User: The target is a bacterial cytochrome c. Its site consists mostly of loops, bordered by helical residues, several of them acidic.

Target sequence: MDRGVIIYEDFCMNCHLVDGEGVENVIPPLALSDFLMKNREESLKVVKFGQSGKIVVNGKTYNGTMTAMGLTGQEIADVMNYITNSFGNSNAIKFTEQEVLKIEK

Starting minibinder: QNSLETFSTLPPKDQELFVKYLRELVPIANELVTRGKTEKEVKELVEKAEKIFDILKEKFGKDKEAAEVIDKLQKAFRFQAKRVLKKFQ

Predicted starting complex, target first:
């Protein structure tokens, strides 16, 4: 929990903002995000490897680039546990470093 | 869900220009959080972003909705930049 929020503040908040709200038409929200909460493996891939191109979040299309931030497997697990249990999201299935390390492109 | 009305107080051409400038901030924000930068490189990124914020405020700062977005982004960017720069002190 504490590590996750620190990682969010260090790597994610300057774009996704303090409440995970994003920027309409530019940066998808993390708050109440159907993409994030329905697509566990794909969400891990976004954080681990980055994302370019179109994704649909809450019925809206976003077409931009989020670069891979160079986070370790443990850091990715920590931040994913934070964001999937923050901003109105609720996730009972904890992310682990081992799960992150198994993710391939 | 009022996403289609974002920046609705701006004319359509100004809405497009606003989004274009916001998108120019994204690579700067991505690069700011990339590890391995010198203090000089971080300060150059901050200067680059602040020039864009100045343009945004000049062009769109009288629009309430745009001003709120600009302010949120600038505050978040400055918070992150301050944390990154603190590592060199």
């Amino acid at each position: 929990m504490d590590r996750g929020v620190i990682i969010y503040e260090d790597f994610c908040m300057n774009c996704h903002l303090v409440d995970g709200e994003g920027v309409e038409n530019v940066i998808p929200p993390l708050a109440l995000s159907d993409f994030l909460m329905k697509n566990r493996e794909e969400s891990l891939k976004v954080v681990k490897f980055g994302q370019s191109g179109k994704i649909v979040v809450n019925g809206k299309t976003y077409n931009g680039t989020m670069t891979a931030m160079g986070l370790t497997g443990q850091e990715i697990a920590d931040v994913m546990n934070y964001i999937t249990n923050s901003f109105g999201n609720s996730n009972a299935i904890k992310f682990t470093e081992q799960e992150v390390l198994k993710i391939e492109k | 869900q009022n996403s289609l009305e974002t920046f609705s107080t701006l004319p359509p051409k100004d809405q497009e220009l606003f989004v274009k400038y916001l998108r120019e901030l994204v690579p700067i924000a991505n690069e700011l959080v990339t590890r391995g930068k010198t203090e000089k490189e971080v300060k150059e990124l901050v200067e680059k972003a602040e020039k864009i914020f100045d343009i945004l405020k000049e062009k769109f700062g009288k629009d309430k909705e745009a001003a709120e977005v600009i302010d949120k982004l600038q505050k978040a960017f400055r918070f992150q930049a301050k944390r990154v720069l603190k590592k060199f002190q």

Where does the binder sit?

Model: Its N-terminal loop lies by target Glu24, helix 1 reaches target Val26 and Thr67, and helix 3 covers target Glu9, Asp10 and Asn14. Every structure and binding effect discussed here is computed, not measured. Swapped residues are always the binder's.

User: The first design has proline in place of Leu4, which grazes target Glu24, and leucine in place of Glu5, which has no stable partner. Describe the predicted binding consequence.

Model: Improvement, and a large one. Pro4 rests on target Val23, Glu24 and Pro29. Leu5 meets target Leu17 and Glu21 and forms backbone hydrogen bonds with Gly22 and Glu24. Together the swaps probably fasten loop to loop. This becomes the parent sequence, on which designs are built and judged until one surpasses it.

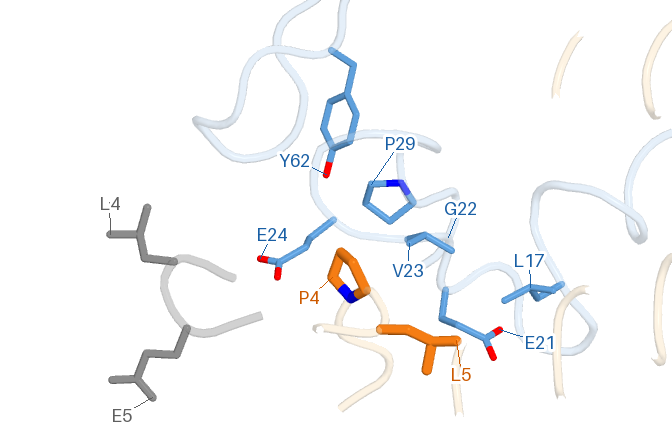
Proline and leucine (orange) in place of Leu4 and Glu5 (gray, overlaid on the new pose), with target residues including Leu17, Val23 and Pro29 in blue. Throughout, dashed lines are the polar contacts of just the one model drawn; a bond that most other predictions lack is treated as absent in the text.

User: Would histidine in place of Leu5, with lysine in place of Phe79, be a gain or a loss? Phe79, on helix 3, touches target Glu9 and Met13.

Model: Neither one, as modelled. His5 keeps the backbone bonds and hydrogen-bonds to target Glu21, while Lys79 only brushes target Met13 and binder Asn30 loses its contacts. The backbone pairing may matter more than leucine itself.

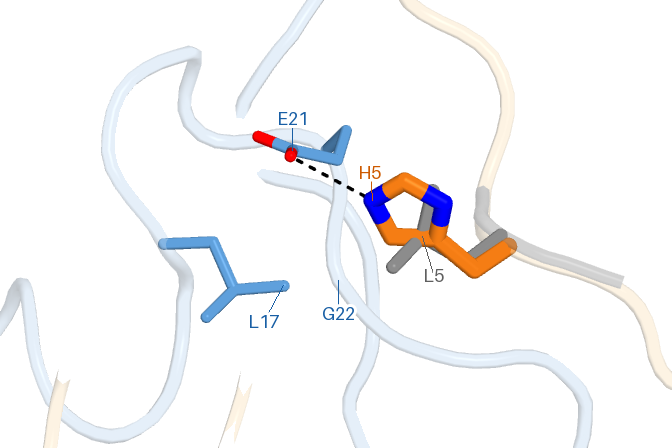
Histidine in place of Leu5, beside target Leu17, Glu21 and Gly22.

User: Ser3 skims target Glu21, and Pro4 sits on Val23, Glu24 and Pro29. Tell me whether alanine in place of each leaves binding better or worse.

Model: Worse, by prediction. Ala4 misses target Val23, and the binder's Asn2 and Phe7 lose some packing. Proline's ring probably supplies both nonpolar surface and stiffness, although neither swap is isolated.

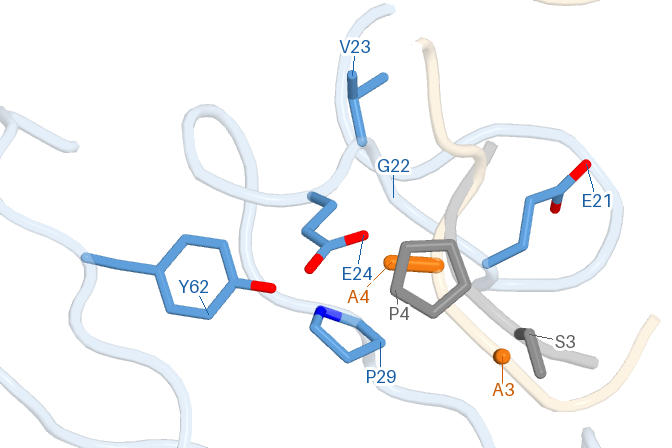
Alanine in place of Ser3 and Pro4, near target Glu21, Val23, Glu24 and Pro29.

User: On helix 1, Leu22 touches target Val26, while Asn30 bonds to the target's Thr65 backbone and touches Thr67. With phenylalanine in place of Leu22 and tyrosine in place of Asn30, how well does the design bind?

Model: Far less well, the prediction says. Phe22 reaches target Val23, Val26 and Ile27, and Tyr30 reaches Thr67 and Met69, but hydrogen bonds to target Asn14, Asn25 and Thr65 vanish. Either ring, or both, may displace the helix.

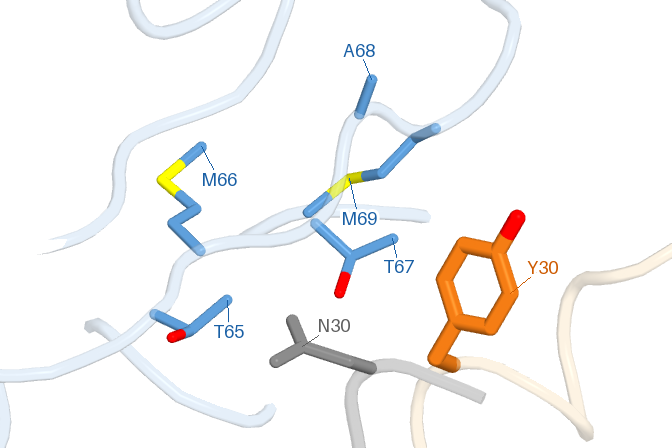
Tyrosine in place of Asn30, along target Thr65 to Met69.

User: Loop residue Phe7 lies on target Val23 and Glu24, its backbone bonded to the latter. Evaluate tyrosine in place of Phe7: better binder, worse binder, or equivalent?

Model: Equivalent, as computed. Tyr7 hydrogen-bonds to target Asn25 and the Glu24 backbone but leaves Val23, perhaps an even trade.

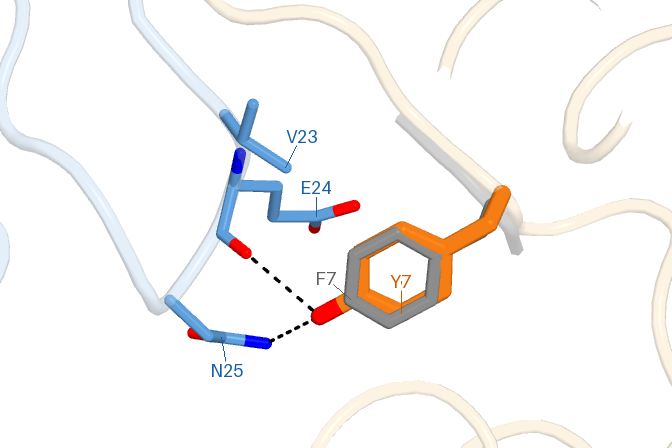
Tyrosine in place of Phe7, with target Val23, Glu24 and Asn25.

User: What follows from serine in place of Asn30, the partner of target Thr65 and Thr67?

Model: Nothing, for predicted binding. Ser30 loses the hydrogen bond and scarcely reaches target Thr67 and Met69, while binder Val26 picks up target Ile27. Asparagine apparently contributes little here.

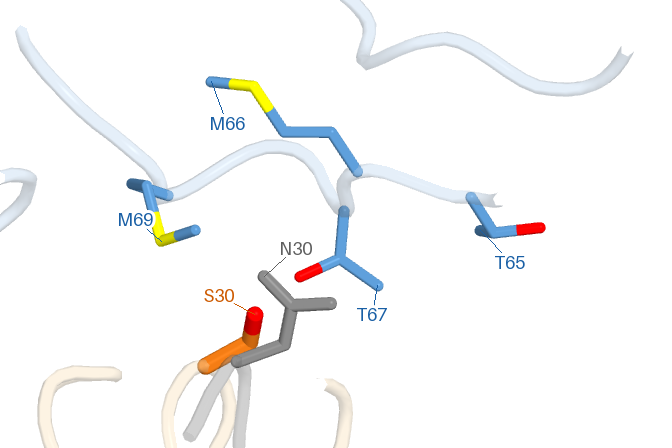
Serine in place of Asn30, facing target Thr65, Thr67 and Met69.

User: Leu73, on helix 3, nestles against target Leu17 and Val23. Would tyrosine in place of Leu73 be a gain or a loss?

Model: A predicted loss. Tyr73 keeps both partners and adds target Asn14 and Cys15, even bonding to the Cys15 backbone. Yet the binder's Phe7 and Asn30 change contacts, suggesting that the larger ring disturbs the fit elsewhere.

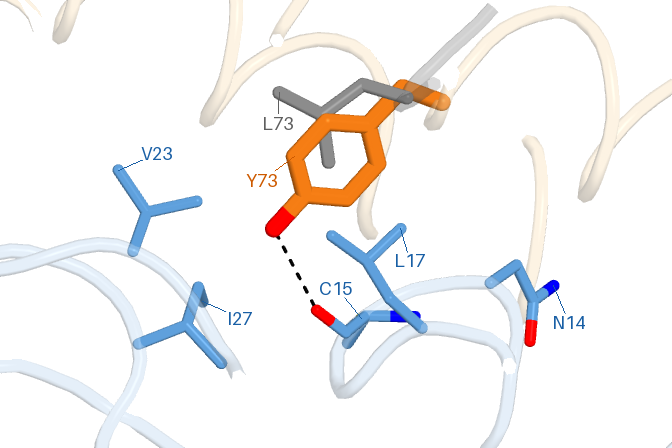
Tyrosine in place of Leu73, among target Asn14, Cys15, Leu17 and Val23.

User: Further along that helix, Arg83 forms salt bridges with target Glu9 and Asp10. Does asparagine in place of Arg83 leave binding better or worse?

Model: Neither; modelled binding looks about equal. Both bridges go, and Asn83 only grazes target Asp10. Salt bridges often barely repay the cost of shedding water, which may apply here.

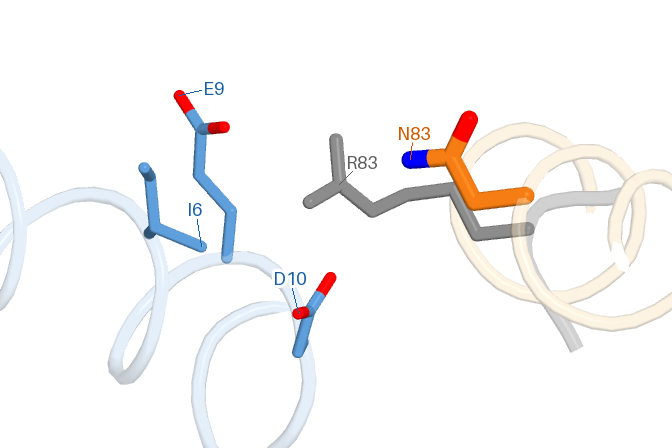
Asparagine in place of Arg83, near target Ile6, Glu9 and Asp10.

User: Nearby, Gln80 touches target Asp10 and Asn14 and bonds to the Asp10 backbone. With valine in place of Gln80, how well does the design bind?

Model: Probably better than before, going by the prediction. Val80 retains only the contact with target Asn14, so the contacts alone don't explain the gain. A compact nonpolar group may be cheaper to bury than an amide. Val80 joins the parent sequence.

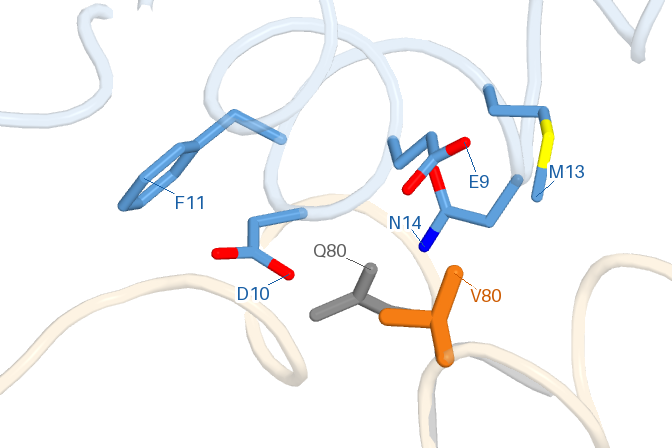
Valine in place of Gln80, with target Asp10, Met13 and Asn14.

User: Evaluate proline in place of Phe7, which holds target Val23 and Glu24: better, worse, or equivalent?

Model: A far worse binder, as predicted. Pro7 makes no lasting contact, binder Val69 leaves target Val23, and binder Lys72 loses its salt bridge to target Glu21. Proline lacks both an aromatic ring and a backbone NH, so it likely removes packing and hydrogen bonding at once.

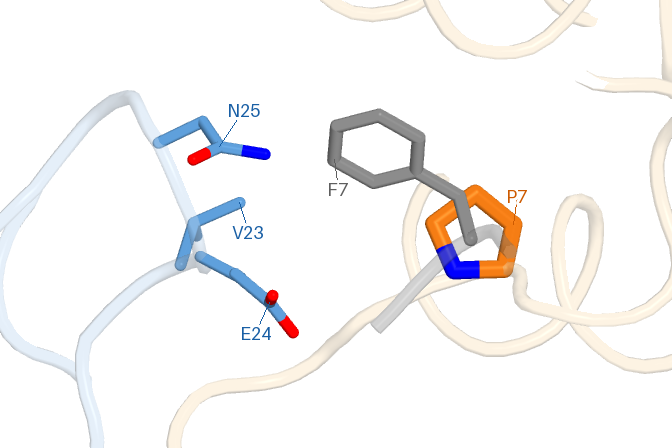
Proline in place of Phe7, beside target Val23, Glu24 and Asn25.

User: Take aspartate in place of Pro4, which covers target Val23, Glu24 and Pro29, and leucine in place of Phe79, now touching only target Met13. The consequence?

Model: Decline, in computed binding. Leu79 still meets target Met13, but Asp4 has no steady partner, and binder Phe7 slips off target Val23. A negative charge near target Glu24 is the likelier cause, though the swaps come together.

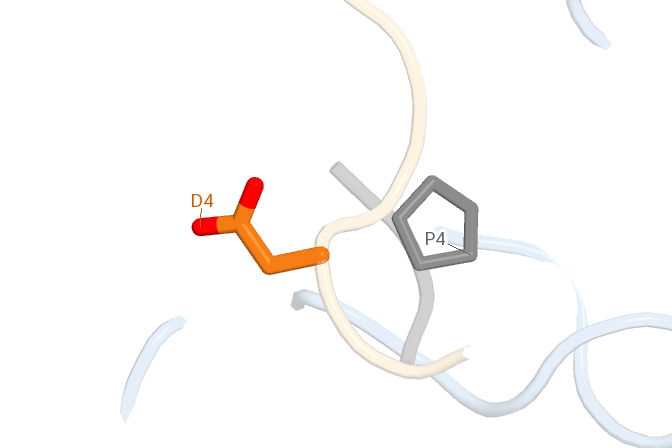
Aspartate in place of Pro4, with the old binder overlaid on the new pose and no target residue close enough to draw.

User: In this parent sequence, Asn30 touches just target Thr67. Would leucine in place of Asn30 be a gain or a loss?

Model: Neither is expected. Leu30 leans on target Met66 instead, seemingly exchanging one modest contact for another.

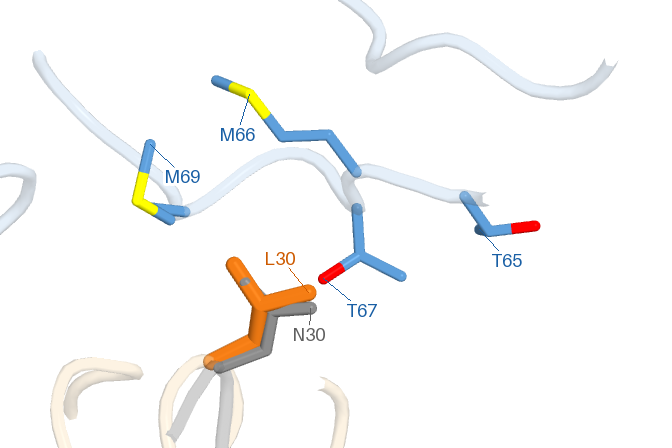
Leucine in place of Asn30, near target Met66 and Thr67.

User: Arg35, in the loop after helix 1, pairs with target Glu75. Tell me whether serine in place of Arg35 makes binding better or worse.

Model: Neither; predicted binding is about level. Ser35 has no persistent contact, so this salt bridge also appears dispensable.

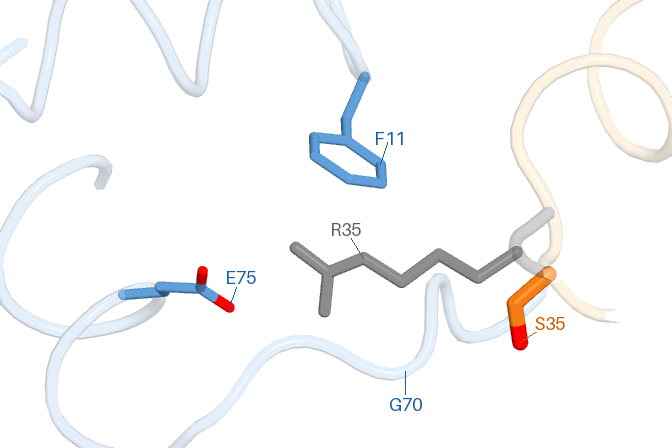
Serine in place of Arg35, with target Phe11, Gly70 and Glu75.

User: How well does the design bind with lysine in place of Arg83, the partner of target Glu9 and Asp10?

Model: Probably about as well as before, as modelled. Lys83 preserves both salt bridges. Since asparagine serves about equally without them, the position seems tolerant.

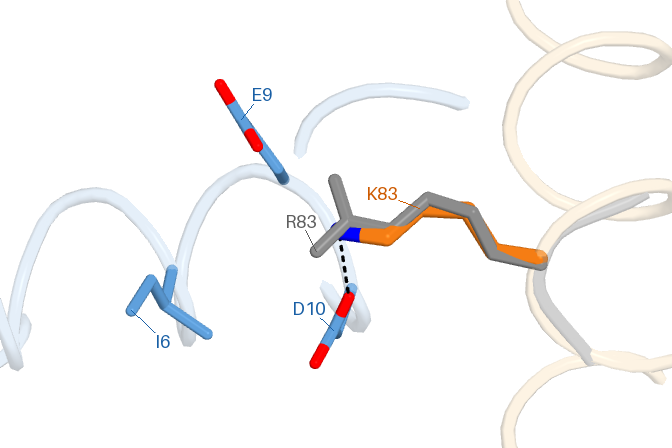
Lysine in place of Arg83, facing target Ile6, Glu9 and Asp10.

User: Leu5 lies against target Leu17 and Glu21, and Val19, on helix 1, against target Val26. Evaluate isoleucine in place of Leu5 with leucine in place of Val19.

Model: A worse binder, by prediction. Ile5 keeps the backbone bonds but trades target Glu21 for Val23, which binder Val69 no longer touches. Leu19 moves to target Asn25. Isoleucine's branch near the backbone may fit awkwardly, but either swap could be responsible.

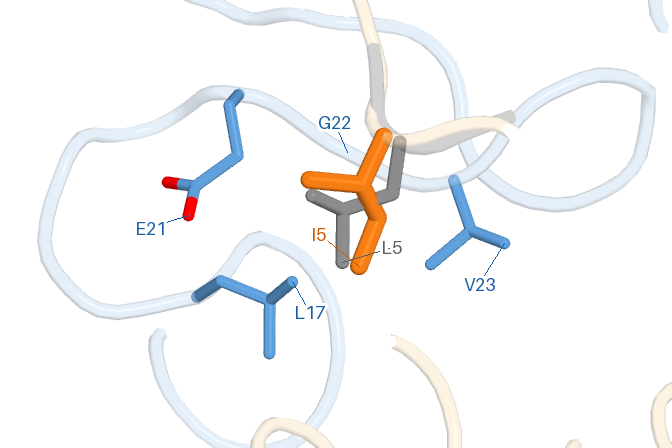
Isoleucine in place of Leu5, among target Leu17, Glu21, Gly22 and Val23.

User: Loop residue Thr6 rests on target Glu24. Give a verdict on the effect of serine in place of Thr6.

Model: None, in computed binding. Ser6 hardly reaches target Glu24, suggesting that threonine's methyl group adds little.

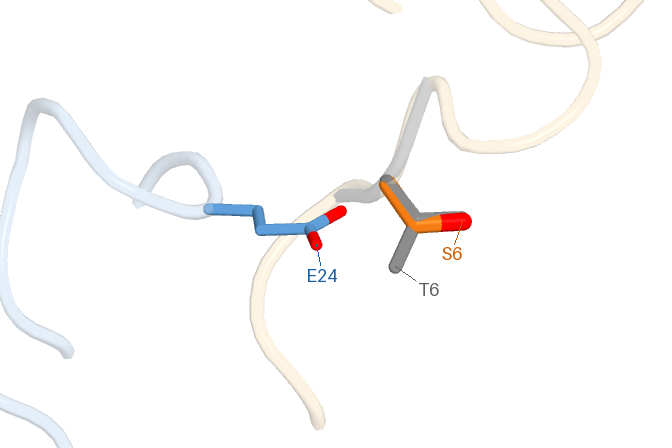
Serine in place of Thr6, next to target Glu24.

User: Ala29, on helix 1, hydrogen-bonds through its backbone to target Asn14. Would tyrosine in place of Ala29 be a gain or a loss?

Model: A loss, as modelled. Tyr29 keeps that bond and adds packing against target Asn14 and Cys15. No lost contact explains the result; the space may simply suit a small residue.

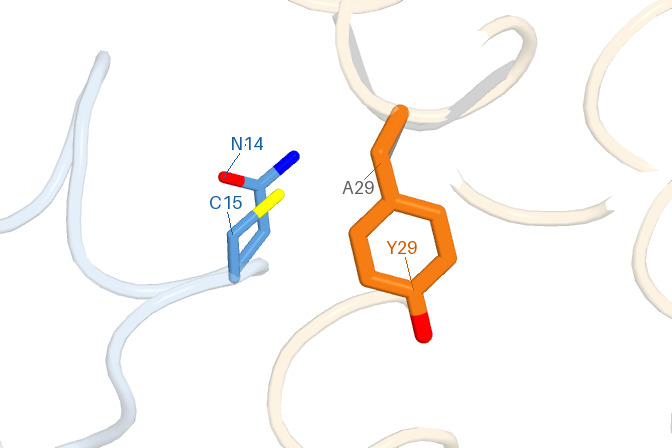
Tyrosine in place of Ala29, beside target Asn14 and Cys15.

User: Tell me whether glutamine in place of Asn30, which touches target Thr67, leaves binding better or worse.

Model: Better, the prediction says. Gln30 bonds to the target's Thr65 and Thr67 backbones and the Thr67 side chain, and lies against Met66, Thr67 and Met69. Binder Val26 also gains target Ile27. The extra methylene probably brings the amide within reach, whereas serine is too short and leucine cannot make these bonds. Gln30 enters the parent sequence.

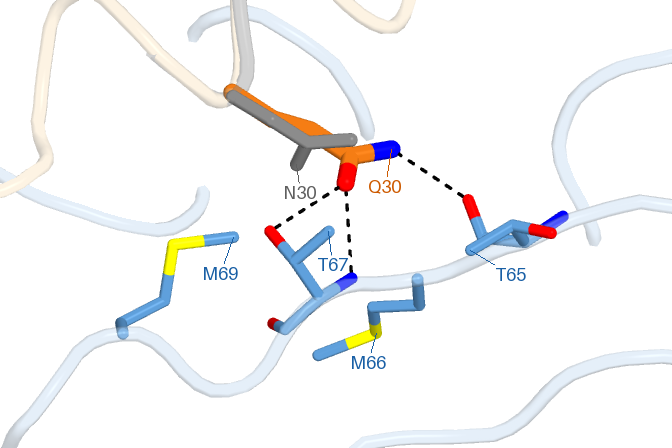
Glutamine in place of Asn30, with target Thr65, Met66, Thr67 and Met69.

User: Ala29 still bonds to target Asn14, and Arg35 now engages the target's Gly70 backbone as well as Glu75. With tyrosine in place of both Ala29 and Arg35, how well does the design bind?

Model: Probably less well, as computed. Tyr29 presses on target Asn14 and Cys15, and Tyr35 turns to target Phe11, while packing elsewhere on target Leu17 and Ile27 diminishes. Tyr29 is unfavorable alone, so it may account for the decline.

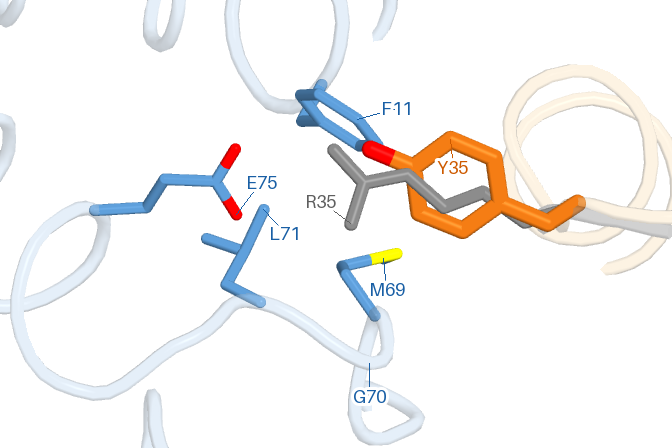
Tyrosine in place of Arg35, near target Phe11, Gly70 and Glu75.

User: Which design ranks highest overall?

Model: The one carrying Pro4, Leu5, Gln30 and Val80. It is predicted to bind far better than the start, with a confidently modelled interface.

Its sequence: QNSPLTFSTLPPKDQELFVKYLRELVPIAQELVTRGKTEKEVKELVEKAEKIFDILKEKFGKDKEAAEVIDKLQKAFRFVAKRVLKKFQ

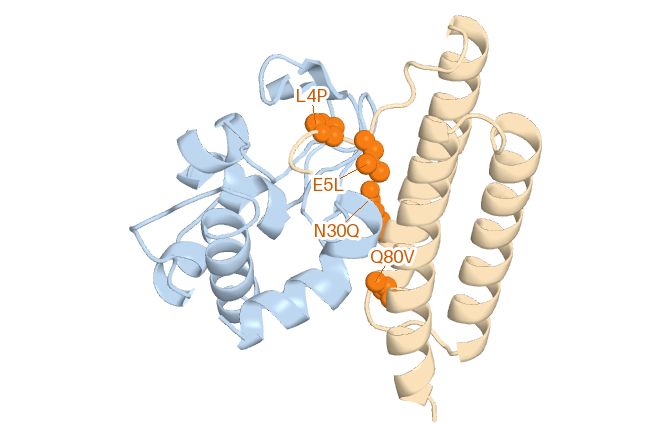
The whole final complex, with the target pale blue, the binder pale orange and side chains that differ from the start as orange spheres.

User: What does this target want from a binder?

Model: Above all, the predictions favor a binder loop lying along target Glu21 to Glu24. That means proline at position 4, leucine or perhaps histidine at 5 with its backbone paired, and an aromatic residue with a free backbone NH at 7. On the helices, they favor glutamine at 30 to reach target Thr65 and Thr67, leucine at 73 against target Leu17 and Val23, and compact valine at 80 beside target Asn14. The salt bridges from positions 35 and 83 each seem optional.

They disfavor proline at 7 and tyrosine at 29 or 73, even though those rings add contacts. Paired swaps also argue, less directly, against alanine or aspartate at 4, isoleucine at 5 with leucine at 19, and large aromatic rings at both 22 and 30.